Designing a nanobody against a Photobacterium DUF2982 domain-containing protein

Target sequence: MLLATRYFNTSTMSFTLTFMHCQFHSHYGGWTTTWHNIAHIDHATLGSQGWHSSLPWIGIRLKSYDHFIQTICPRVASRILLEQRILLVMALKHSDSPNYQLEDILFDDSPFITQNGEQLLGLQAMLANRMRYNRELLGFDFFIADDVLDRPINDFIGLLRRYKAAAA

Starting nanobody, numbered sequentially: QVQLVESGGGLVQAGGSLRLSCAASGITDEIAVMGWYRQAPGKERELVAGIGRLIGKTYYADSVKGRFTISRDNAKNTVYLQMNSLKPEDTAVYYCAARPIGGLEIDYWGQGTQVTVSS

Structure prediction before any mutation:
């Protein structure tokens, strides 16, 4: 497949997909990750033994948090923390999660040590902690809402997976 | 395809201590949470303590706070429950349990180990 830089827009949001990077843009700024740093892309679901409900979100699981968190625009990090908190709330309410109370995890900013040994503090630590809680409860570190996509969610997932596969 | 094997149970006098171990084997990379449940005769199974494999955040039932400590060794895929100041009320079968990444419920259980606390 021939790779090309592509731009996808909604009213206030867009994506740039290159042969190396997946980039999200908004009027708050954006985030960037390499395809190599993405471990898994799938339709987010909420479920337990033998059942799953599809959510209107794409789930992203990263290999390493370092570059993503260190380069994400702080306003976008804050928006992820605010807008995507509902996913963590729903997951917690639907599980007997003995490890967590909502008030203890929702804005947990405890210092975080990345896989590469970097210490994160403040907003960066809060985002890293959220991504870990999201991974434990939902299987993904962060999400992309279907309302920022220019096509049906499963078609967009297919597109992302093709770029990721080509970047191997 | 995760197996959980408990050890360290036994008989102990009130006020004494025991340390339980739970070793996980199989496809352990997909474990999100490990923990301990207990079931006394005639009672429902109850959560005692848990620890997240990714972040390491712990949880304790109110009845054991300050007396029990859960810890992990991710390299060995093992969790430990240090039980101090044991009471007769702690007598139960203790089960190791694991919840997978992205799962909302416990999917894996050990066979259980008996803890008996005598007066």
């Amino acid at each position: 497949m021939l790779l090309a830089t592509r731009y996808f827009n909604t009213s206030t949001m867009s994506f740039t997909l290159t042969f190396m990077h997946c980039q999200f843009h908004s009027h708050y700024g954006g985030w960037t990750t390499t395809w190599h740093n993405i471990a898994h892309i799938d339709h987010a679901t909420l479920g337990s033994q033998g059942w799953h409900s599809s959510l209107p979100w794409i789930g992203i699981r990263l290999k390493s948090y370092d570059h993503f968190i260190q380069t994400i625009c702080p306003r976008v990090a804050s928006r992820i923390l605010l807008e995507q908190r509902i996913l963590l709330v729903m997951a917690l309410k639907h599980s007997d999660s003995p490890n967590y109370q909502l008030e203890d995890i929702l804005f947990d900013d405890s210092p975080f040590i990345t896989q590469n040994g970097e210490q994160l503090l403040g907003l960066q630590a809060m985002l890293a902690n959220r991504m870990r809680y999201n991974r434990e409860l939902l299987g993904f570190d962060f999400f992309i809402a279907d309302d920022v996509l220019d096509r049906p969610i499963n078609d967009f997932i297919g597109l992302l997976r093709r770029y990721k596969a080509a970047a191997a | 395809q995760v197996q959980l094997v408990e050890s360290g149970g036994g008989l102990v006098q009130a006020g004494g201590s025991l340390r339980l171990s739970c070793a996980a084997s199989g496809i352990t990379d997909e474990i999100a949470v490990m923990g301990w449940y207990r079931q006394a005769p005639g009672k429902e199974r109850e959560l005692v303590a848990g620890i997240g494999r990714l972040i390491g955040k712990t949880y304790y039932a109110d009845s054991v706070k300050g007396r029990f400590t859960i810890s992990r060794d991710n390299a060995k895929n093992t969790v430990y429950l240090q039980m101090n100041s044991l009471k007769p009320e702690d007598t139960a079968v203790y089960y190791c349990a694991a919840r997978p990444i992205g799962g909302l419920e416990i999917d894996y259980w050990g066979q259980g180990t008996q803890v008996t606390v005598s007066s």

All structures and binding outcomes here are computed, and none were measured.

1. The binder takes arginine in place of Lys57, tyrosine in place of Arg99 and threonine in place of Ile106. Lys57 rests against target Tyr100, Ile105 and Tyr133, Arg99 hydrogen-bonds to the backbone of target Glu136, and Ile106 grazes target Gln49. Does the variant bind more tightly than the start? Result: No, predicted binding is weaker, and the start remains the working design. No reliable pose emerges, perhaps because the Arg99 hydrogen bond is lost.

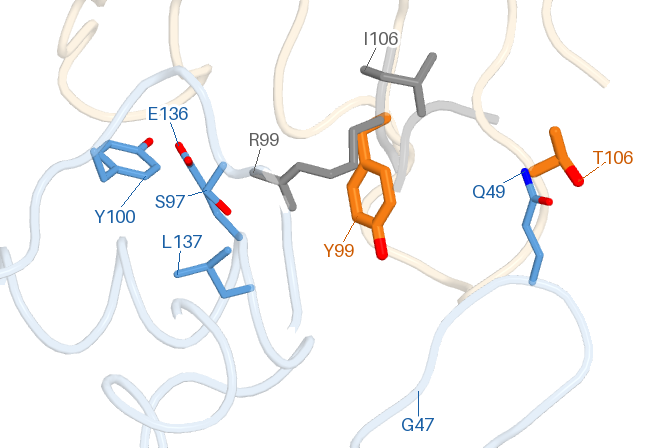
Tyr99 and Thr106 overlaid on the earlier pose near target Gln49 and Glu136, with old side chains gray, new ones orange and target residues blue. These views use one predicted model apiece and draw its polar contacts as dashes; the discussion ignores those that don't recur across predictions.

2. This trial puts glycine in place of Arg53, serine in place of Lys57 and threonine in place of Gly102. Arg53 brushes target Glu136, Gly102 shares a backbone hydrogen bond with it, and Lys57 meets target Tyr100, Ile105 and Tyr133. Does this damage the interface? Result: Yes, predicted binding suffers. Placement becomes uncertain. Serine may be too short for lysine's contacts, or branched threonine may distort the bonded backbone.

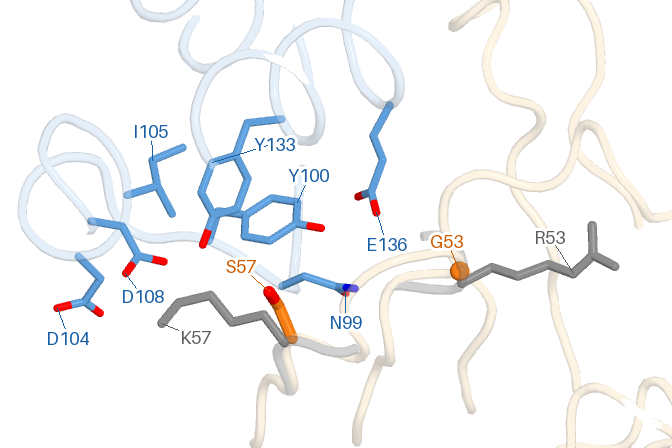
Ser57 and Gly53 overlaid on the earlier pose near target Tyr100, Tyr133 and Glu136.

3. Leucine in place of Val33, histidine in place of Arg99 and serine in place of Gly102 all surround target Glu136, which Val33 skims and the others hydrogen-bond to. Is this a poorer binder? Result: Yes, it is predicted to be poorer. No clear pose appears, possibly because the hydrogen bonds are disturbed.

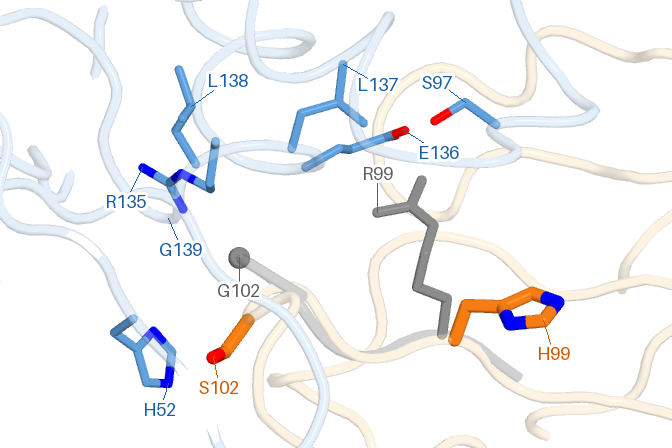
Ser102 and His99 overlaid on the earlier pose near target Glu136 and Leu137.

4. The binder takes glutamine in place of Ile51, valine in place of Ile55 and asparagine in place of Pro100. Ile51 has no lasting contact, Ile55 lies against target Arg132 and Tyr133, and Pro100 grazes target Glu136. Does this help, hurt or leave binding unchanged? Result: It helps predicted binding, and all three mutations enter the working design. Val55 keeps the packing and adds a backbone hydrogen bond to target Glu136. Binder Tyr59 gains target Tyr100, while binder Glu105 leaves target Ser48. The smaller valine may let CDR2 settle closer, though its effect is not isolated.

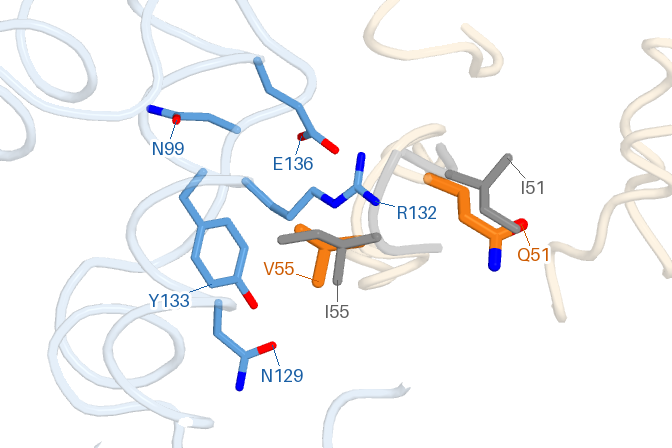
Val55 and Gln51 with target Arg132, Tyr133 and Glu136.

5. Consider tyrosine in place of Val33, which contacts target Pro98, and arginine in place of Asp107, which brushes target Gln49. Does this bind more tightly than the working design? Result: No, predicted binding is essentially unchanged, and neither mutation is kept. Tyr33 hydrogen-bonds to target Asn99, while Arg107 finds no steady partner. Binder Leu104 and Glu105 gain contacts, but binder Glu30 loses its salt bridge to target Arg61 and binder Tyr59 leaves target Pro98. The gains and losses plausibly cancel.

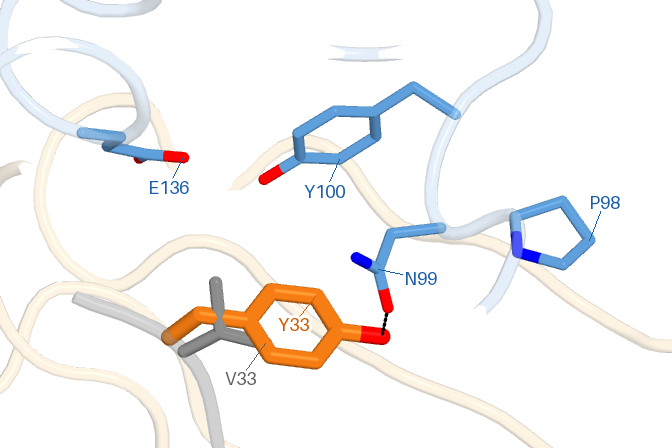
Tyr33 with target Pro98 and Asn99.

6. This trial puts isoleucine in place of Gln51, valine in place of Gly52 and isoleucine in place of Val55. Gln51 lacks steady contacts, Gly52 skims target Tyr100 and Glu136, and Val55 engages target Arg132, Tyr133 and Glu136. Is the interface damaged? Result: Yes, predicted binding suffers greatly. No dependable pose remains. Both isoleucines were accommodated at the start, so suspicion falls on greasy Val52 beside the target's carboxylate.

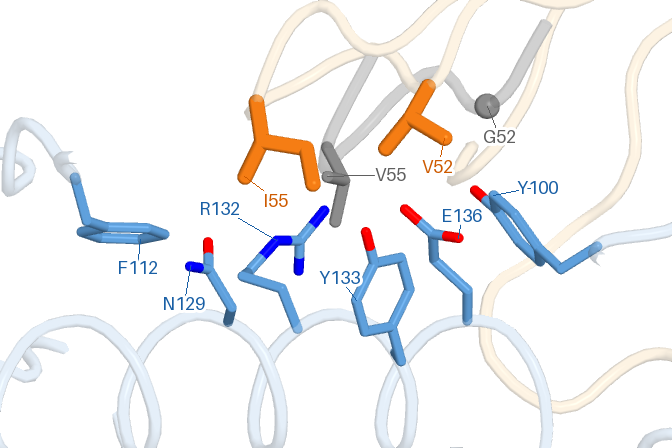
Ile55 and Val52 with target Tyr100, Tyr133 and Glu136.

7. The mutations are threonine in place of Tyr59, threonine in place of Gly102 and tyrosine in place of Leu104. Tyr59 covers target Pro98 through Tyr100, and Gly102 bonds to target Glu136. Leu104 nestles among target Leu46, Gly47, Ala91, His94 and Ser95, its backbone bonded to target Asp96. Is this a poorer binder? Result: Yes, far poorer in the prediction. The pose is unresolved, and tyrosine may be too bulky for leucine's pocket.

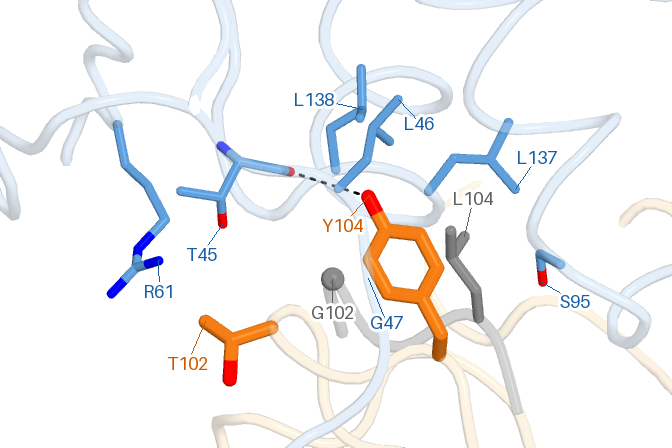
Tyr104 and Thr102 with target Leu46, Ser95 and Leu137.

8. The binder takes leucine in place of Gly52, serine in place of Arg53 and isoleucine in place of Val55. Gly52 and Arg53 lightly touch target Glu136, while Val55 bonds to it and meets target Arg132 and Tyr133. Helpful, harmful or neutral? Result: Harmful to predicted binding. The binder cannot be placed reliably. Like valine, leucine at 52 may crowd the glutamate without offering a polar partner.

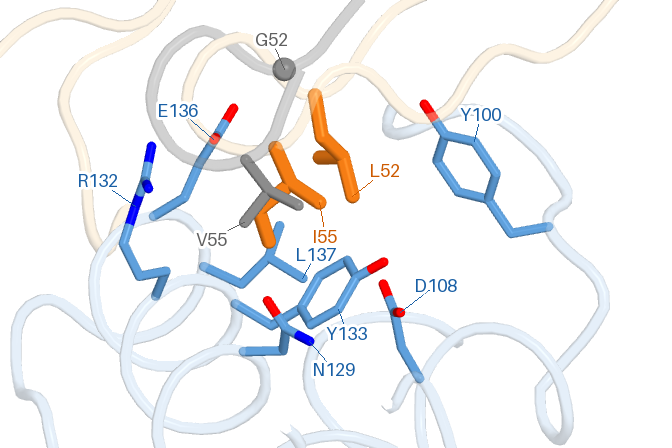
Ile55 and Leu52 with target Tyr100, Arg132 and Glu136.

9. Consider tryptophan in place of Arg53, alanine in place of Ile101 and phenylalanine in place of Leu104. Arg53 grazes target Glu136, Ile101 leans on target Arg135 and Gly139, and Leu104 occupies the pocket beside target Leu46. Is binding tighter? Result: No, it is predicted to be much weaker. No convincing pose forms. Alanine may give up packing, and phenylalanine's rigid ring may fit poorly.

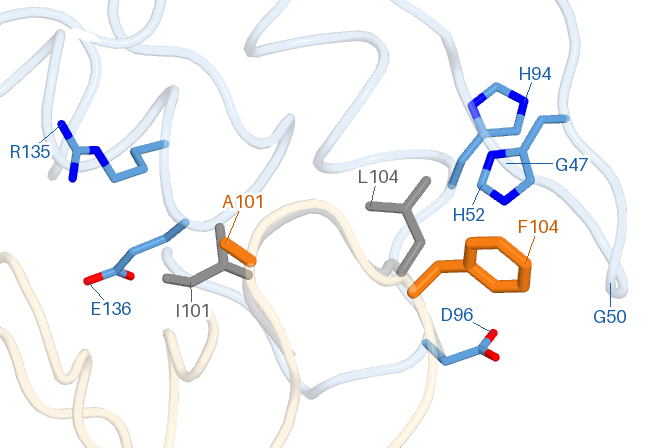
Phe104 and Ala101 with target His94, Asp96 and Arg135.

10. This trial puts proline in place of Tyr59, phenylalanine in place of Leu104 and threonine in place of Asp107. The old residues meet the target's Pro98 loop, Leu46 pocket and, faintly, Gln49, respectively. Does the interface suffer? Result: Yes, predicted binding falls sharply. Placement is unclear. Phe104 is again suspect, though proline also removes an aromatic surface and constrains the backbone.

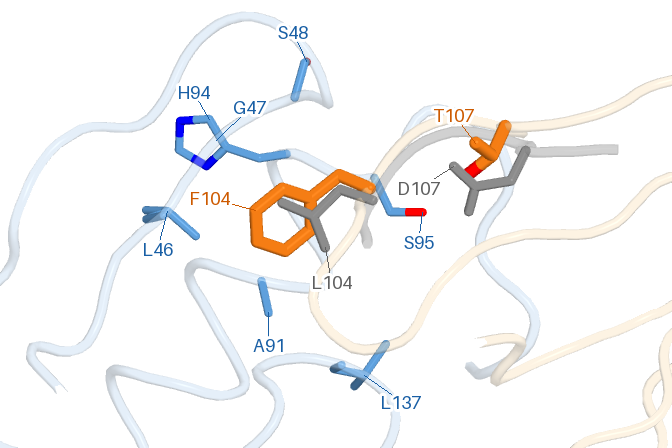
Phe104 and Thr107 with target Leu46, Ala91 and His94.

11. The mutations are histidine in place of Gly52, isoleucine in place of Val55 and leucine in place of Asp107. Gly52 brushes target Tyr100 and Glu136, Val55 sits against target Arg132 and Tyr133, and Asp107 skims target Gln49. Is this a poorer binder? Result: Yes, it is predicted to be far poorer. No pose is trustworthy. Histidine, mostly uncharged, may add bulk without pairing well with the glutamate.

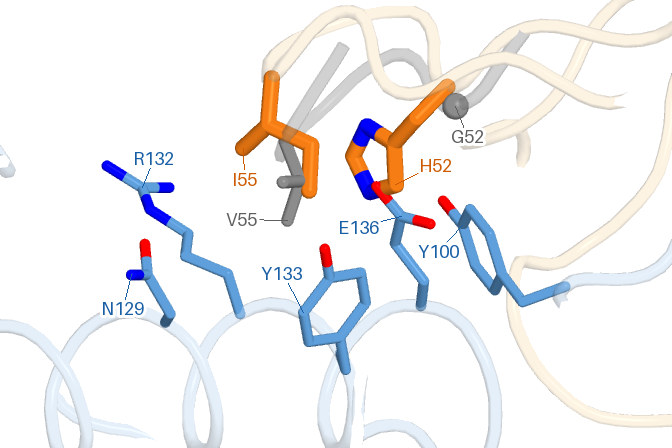
Ile55 and His52 overlaid on the earlier pose near target Tyr133 and Glu136.

12. The binder takes asparagine in place of Leu54 and threonine in place of Arg99. Leu54 lies along target Arg135 and Glu136, its backbone bonded to the latter, while Arg99 now only grazes target Ser97, Pro98 and Leu137. Does this help, hurt or do neither? Result: It hurts predicted binding badly. The pose is uncertain. Polar asparagine may cover the aliphatic parts of those charged side chains less well than leucine.

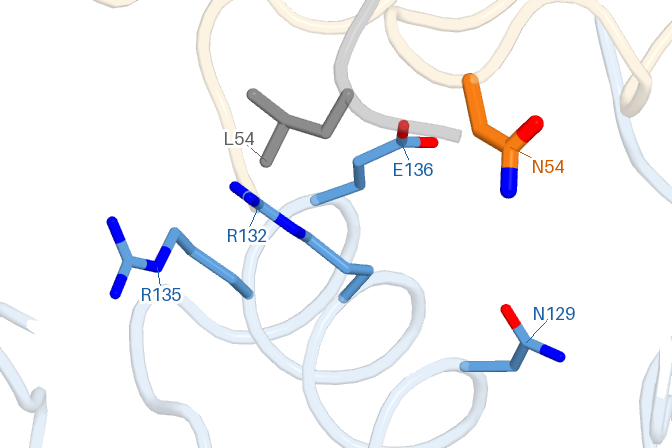
Asn54 overlaid on the earlier pose near target Arg135 and Glu136.

13. Consider methionine in place of Lys57, which contacts target Tyr100 and Ile105, and histidine in place of Gly102, the backbone partner of target Glu136. Does this bind more tightly? Result: No, computed binding is much weaker. No reliable pose results. Methionine keeps roughly lysine's length, so the lost charge or crowding at 102 may be responsible.

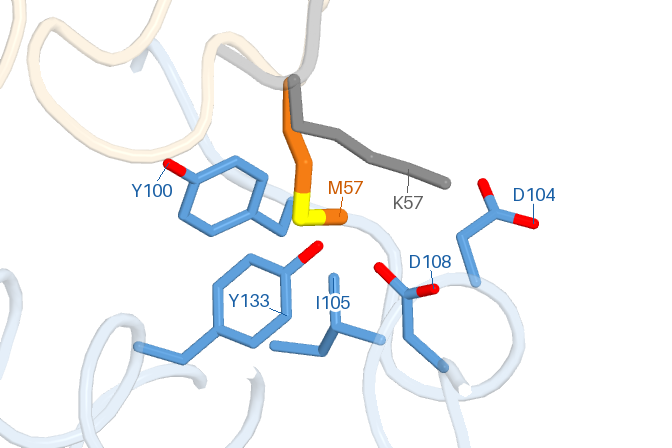
Met57 overlaid on the earlier pose near target Tyr100, Ile105 and Asp108.

14. This trial puts arginine in place of Gly52, phenylalanine in place of Arg53 and valine in place of Glu105. The old contacts are all faint: Gly52 with target Tyr100 and Glu136, Arg53 with target Glu136, and Glu105 with target Gln49 and Asp96. Does this damage the interface? Result: No, predicted binding benefits greatly, and all three mutations join the working design. Arg52 forms a salt bridge with target Glu136 and both presses against and hydrogen-bonds to target Tyr100. Val105 meets target Asp96, while Phe53 has no steady contact. Binder Arg99 also bridges to Glu136, and binder Lys57 trades target Tyr100 for a salt bridge to target Asp108 and a hydrogen bond to target Tyr133. Binder Ala32 and Val33 lose some packing. Arginine's reach and charge plausibly supply what valine, leucine and histidine lack at 52, though removing Glu105 may also ease repulsion from target Asp96.

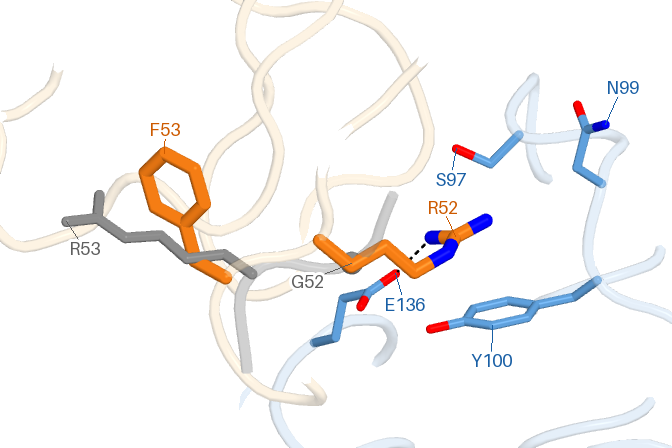
Arg52 and Phe53 with target Asn99, Tyr100 and Glu136.

15. The mutations are glutamine in place of Leu54, tyrosine in place of Gly102 and histidine in place of Leu104. Leu54 covers target Arg135 and Glu136, Gly102 bonds to the latter, and Leu104 fills its pocket, now including target Leu137. Is this a poorer binder? Result: Yes, far poorer as modelled. Placement is unresolved, perhaps because two hydrophobic contacts turn polar while a ring crowds the backbone bond.

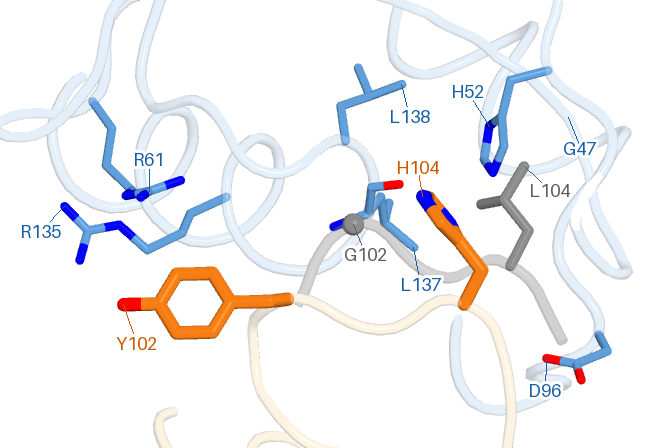
His104 and Tyr102 with target Asp96, Arg135 and Leu137.

16. The binder takes aspartate in place of Glu30, tyrosine in place of Val55 and glycine in place of Tyr59. Glu30 forms a salt bridge with target Arg61, Val55 contacts target Arg132 and Tyr133, and Tyr59 meets target Asn99. Helpful, harmful or neutral? Result: Very harmful to predicted binding. No clear pose survives. Aspartate may fall short, tyrosine may overfill valine's space, and glycine has no side chain to pack.

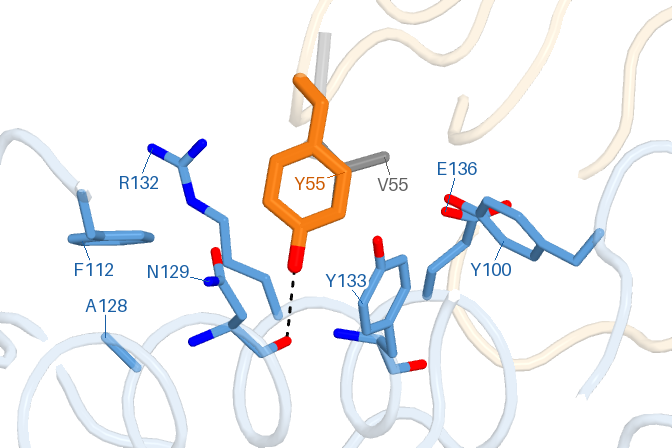
Tyr55 with target Arg132 and Tyr133.

17. Consider valine in place of Thr28, which has no lasting contact, and arginine in place of Gly103, which skims target Ser48 and Glu136. Does this bind more tightly? Result: Yes, it is predicted to, and both mutations enter the working design. Val28 still has no steady partner, and Arg103 only brushes target Gly47, Ser48, Glu136 and Leu137. These contacts do not explain the gain.

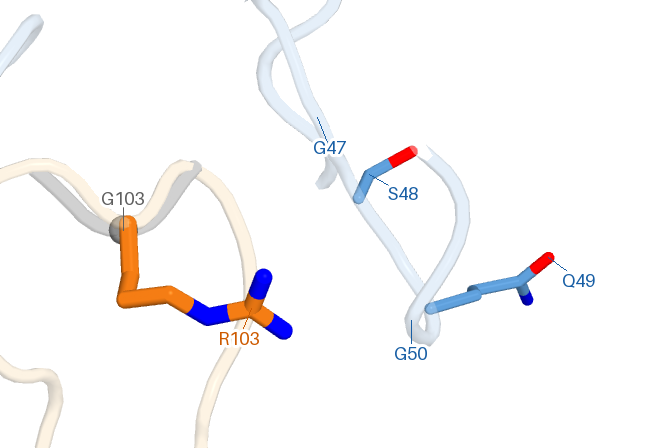
Arg103 with target Gly47, Ser48 and Gln49.

18. This trial puts arginine in place of Glu30, lysine in place of Arg52 and phenylalanine in place of Leu104. Glu30 pairs with target Arg61, Arg52 engages target Asn99, Tyr100 and Glu136, and Leu104 fills its pocket. Is the interface damaged? Result: Yes, predicted binding suffers severely. No dependable pose remains. Arg30 may repel target Arg61, lysine lacks arginine's broad hydrogen-bonding group, and phenylalanine may again fit poorly.

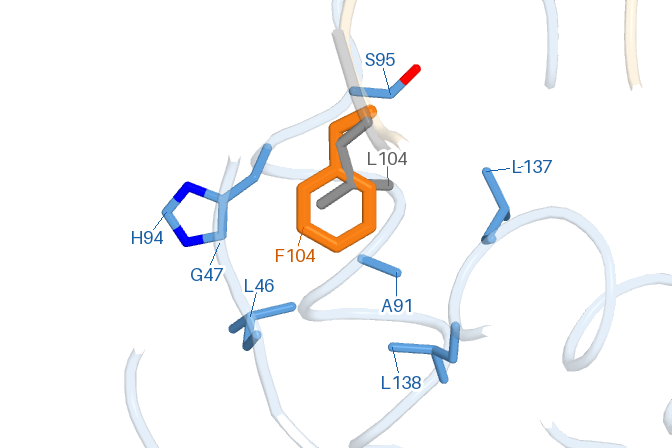
Phe104 with target Leu46, Ala91, His94 and Leu137.

The best design is that of trial 17, carrying Val28, Gln51, Arg52, Phe53, Val55, Asn100, Arg103 and Val105. It is predicted to bind far better than the start, with moderate confidence in its modelled interface.

Final sequence: QVQLVESGGGLVQAGGSLRLSCAASGIVDEIAVMGWYRQAPGKERELVAGQRFLVGKTYYADSVKGRFTISRDNAKNTVYLQMNSLKPEDTAVYYCAARNIGRLVIDYWGQGTQVTVSS

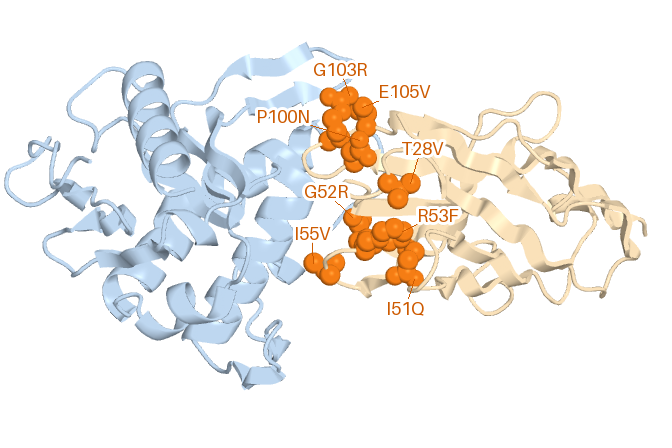
The whole final complex, with the target pale blue, the binder pale orange and side chains that differ from the start as orange spheres.

The predictions favor a binder built around target Glu136, with arginines at binder positions 52 and 99 for salt bridges and glycine at 102 for the backbone hydrogen bond. They also favor aliphatic packing: Leu104 among target Leu46, Ala91, His94 and Leu137, Leu54 and Ile101 on target Arg135, Val55 against target Arg132 and Tyr133, and Val105 beside target Asp96. Around these, binder Glu30, Lys57 and Tyr59 meet target Arg61, Tyr133 and Pro98, respectively.

Because mutations always come in groups, the case against any one is circumstantial. Still, the predictions disfavor rings at 104, replacing Gly102 or Arg99, hydrophobic residues or histidine at 52, polar residues at 54, and side chains larger than valine at 55.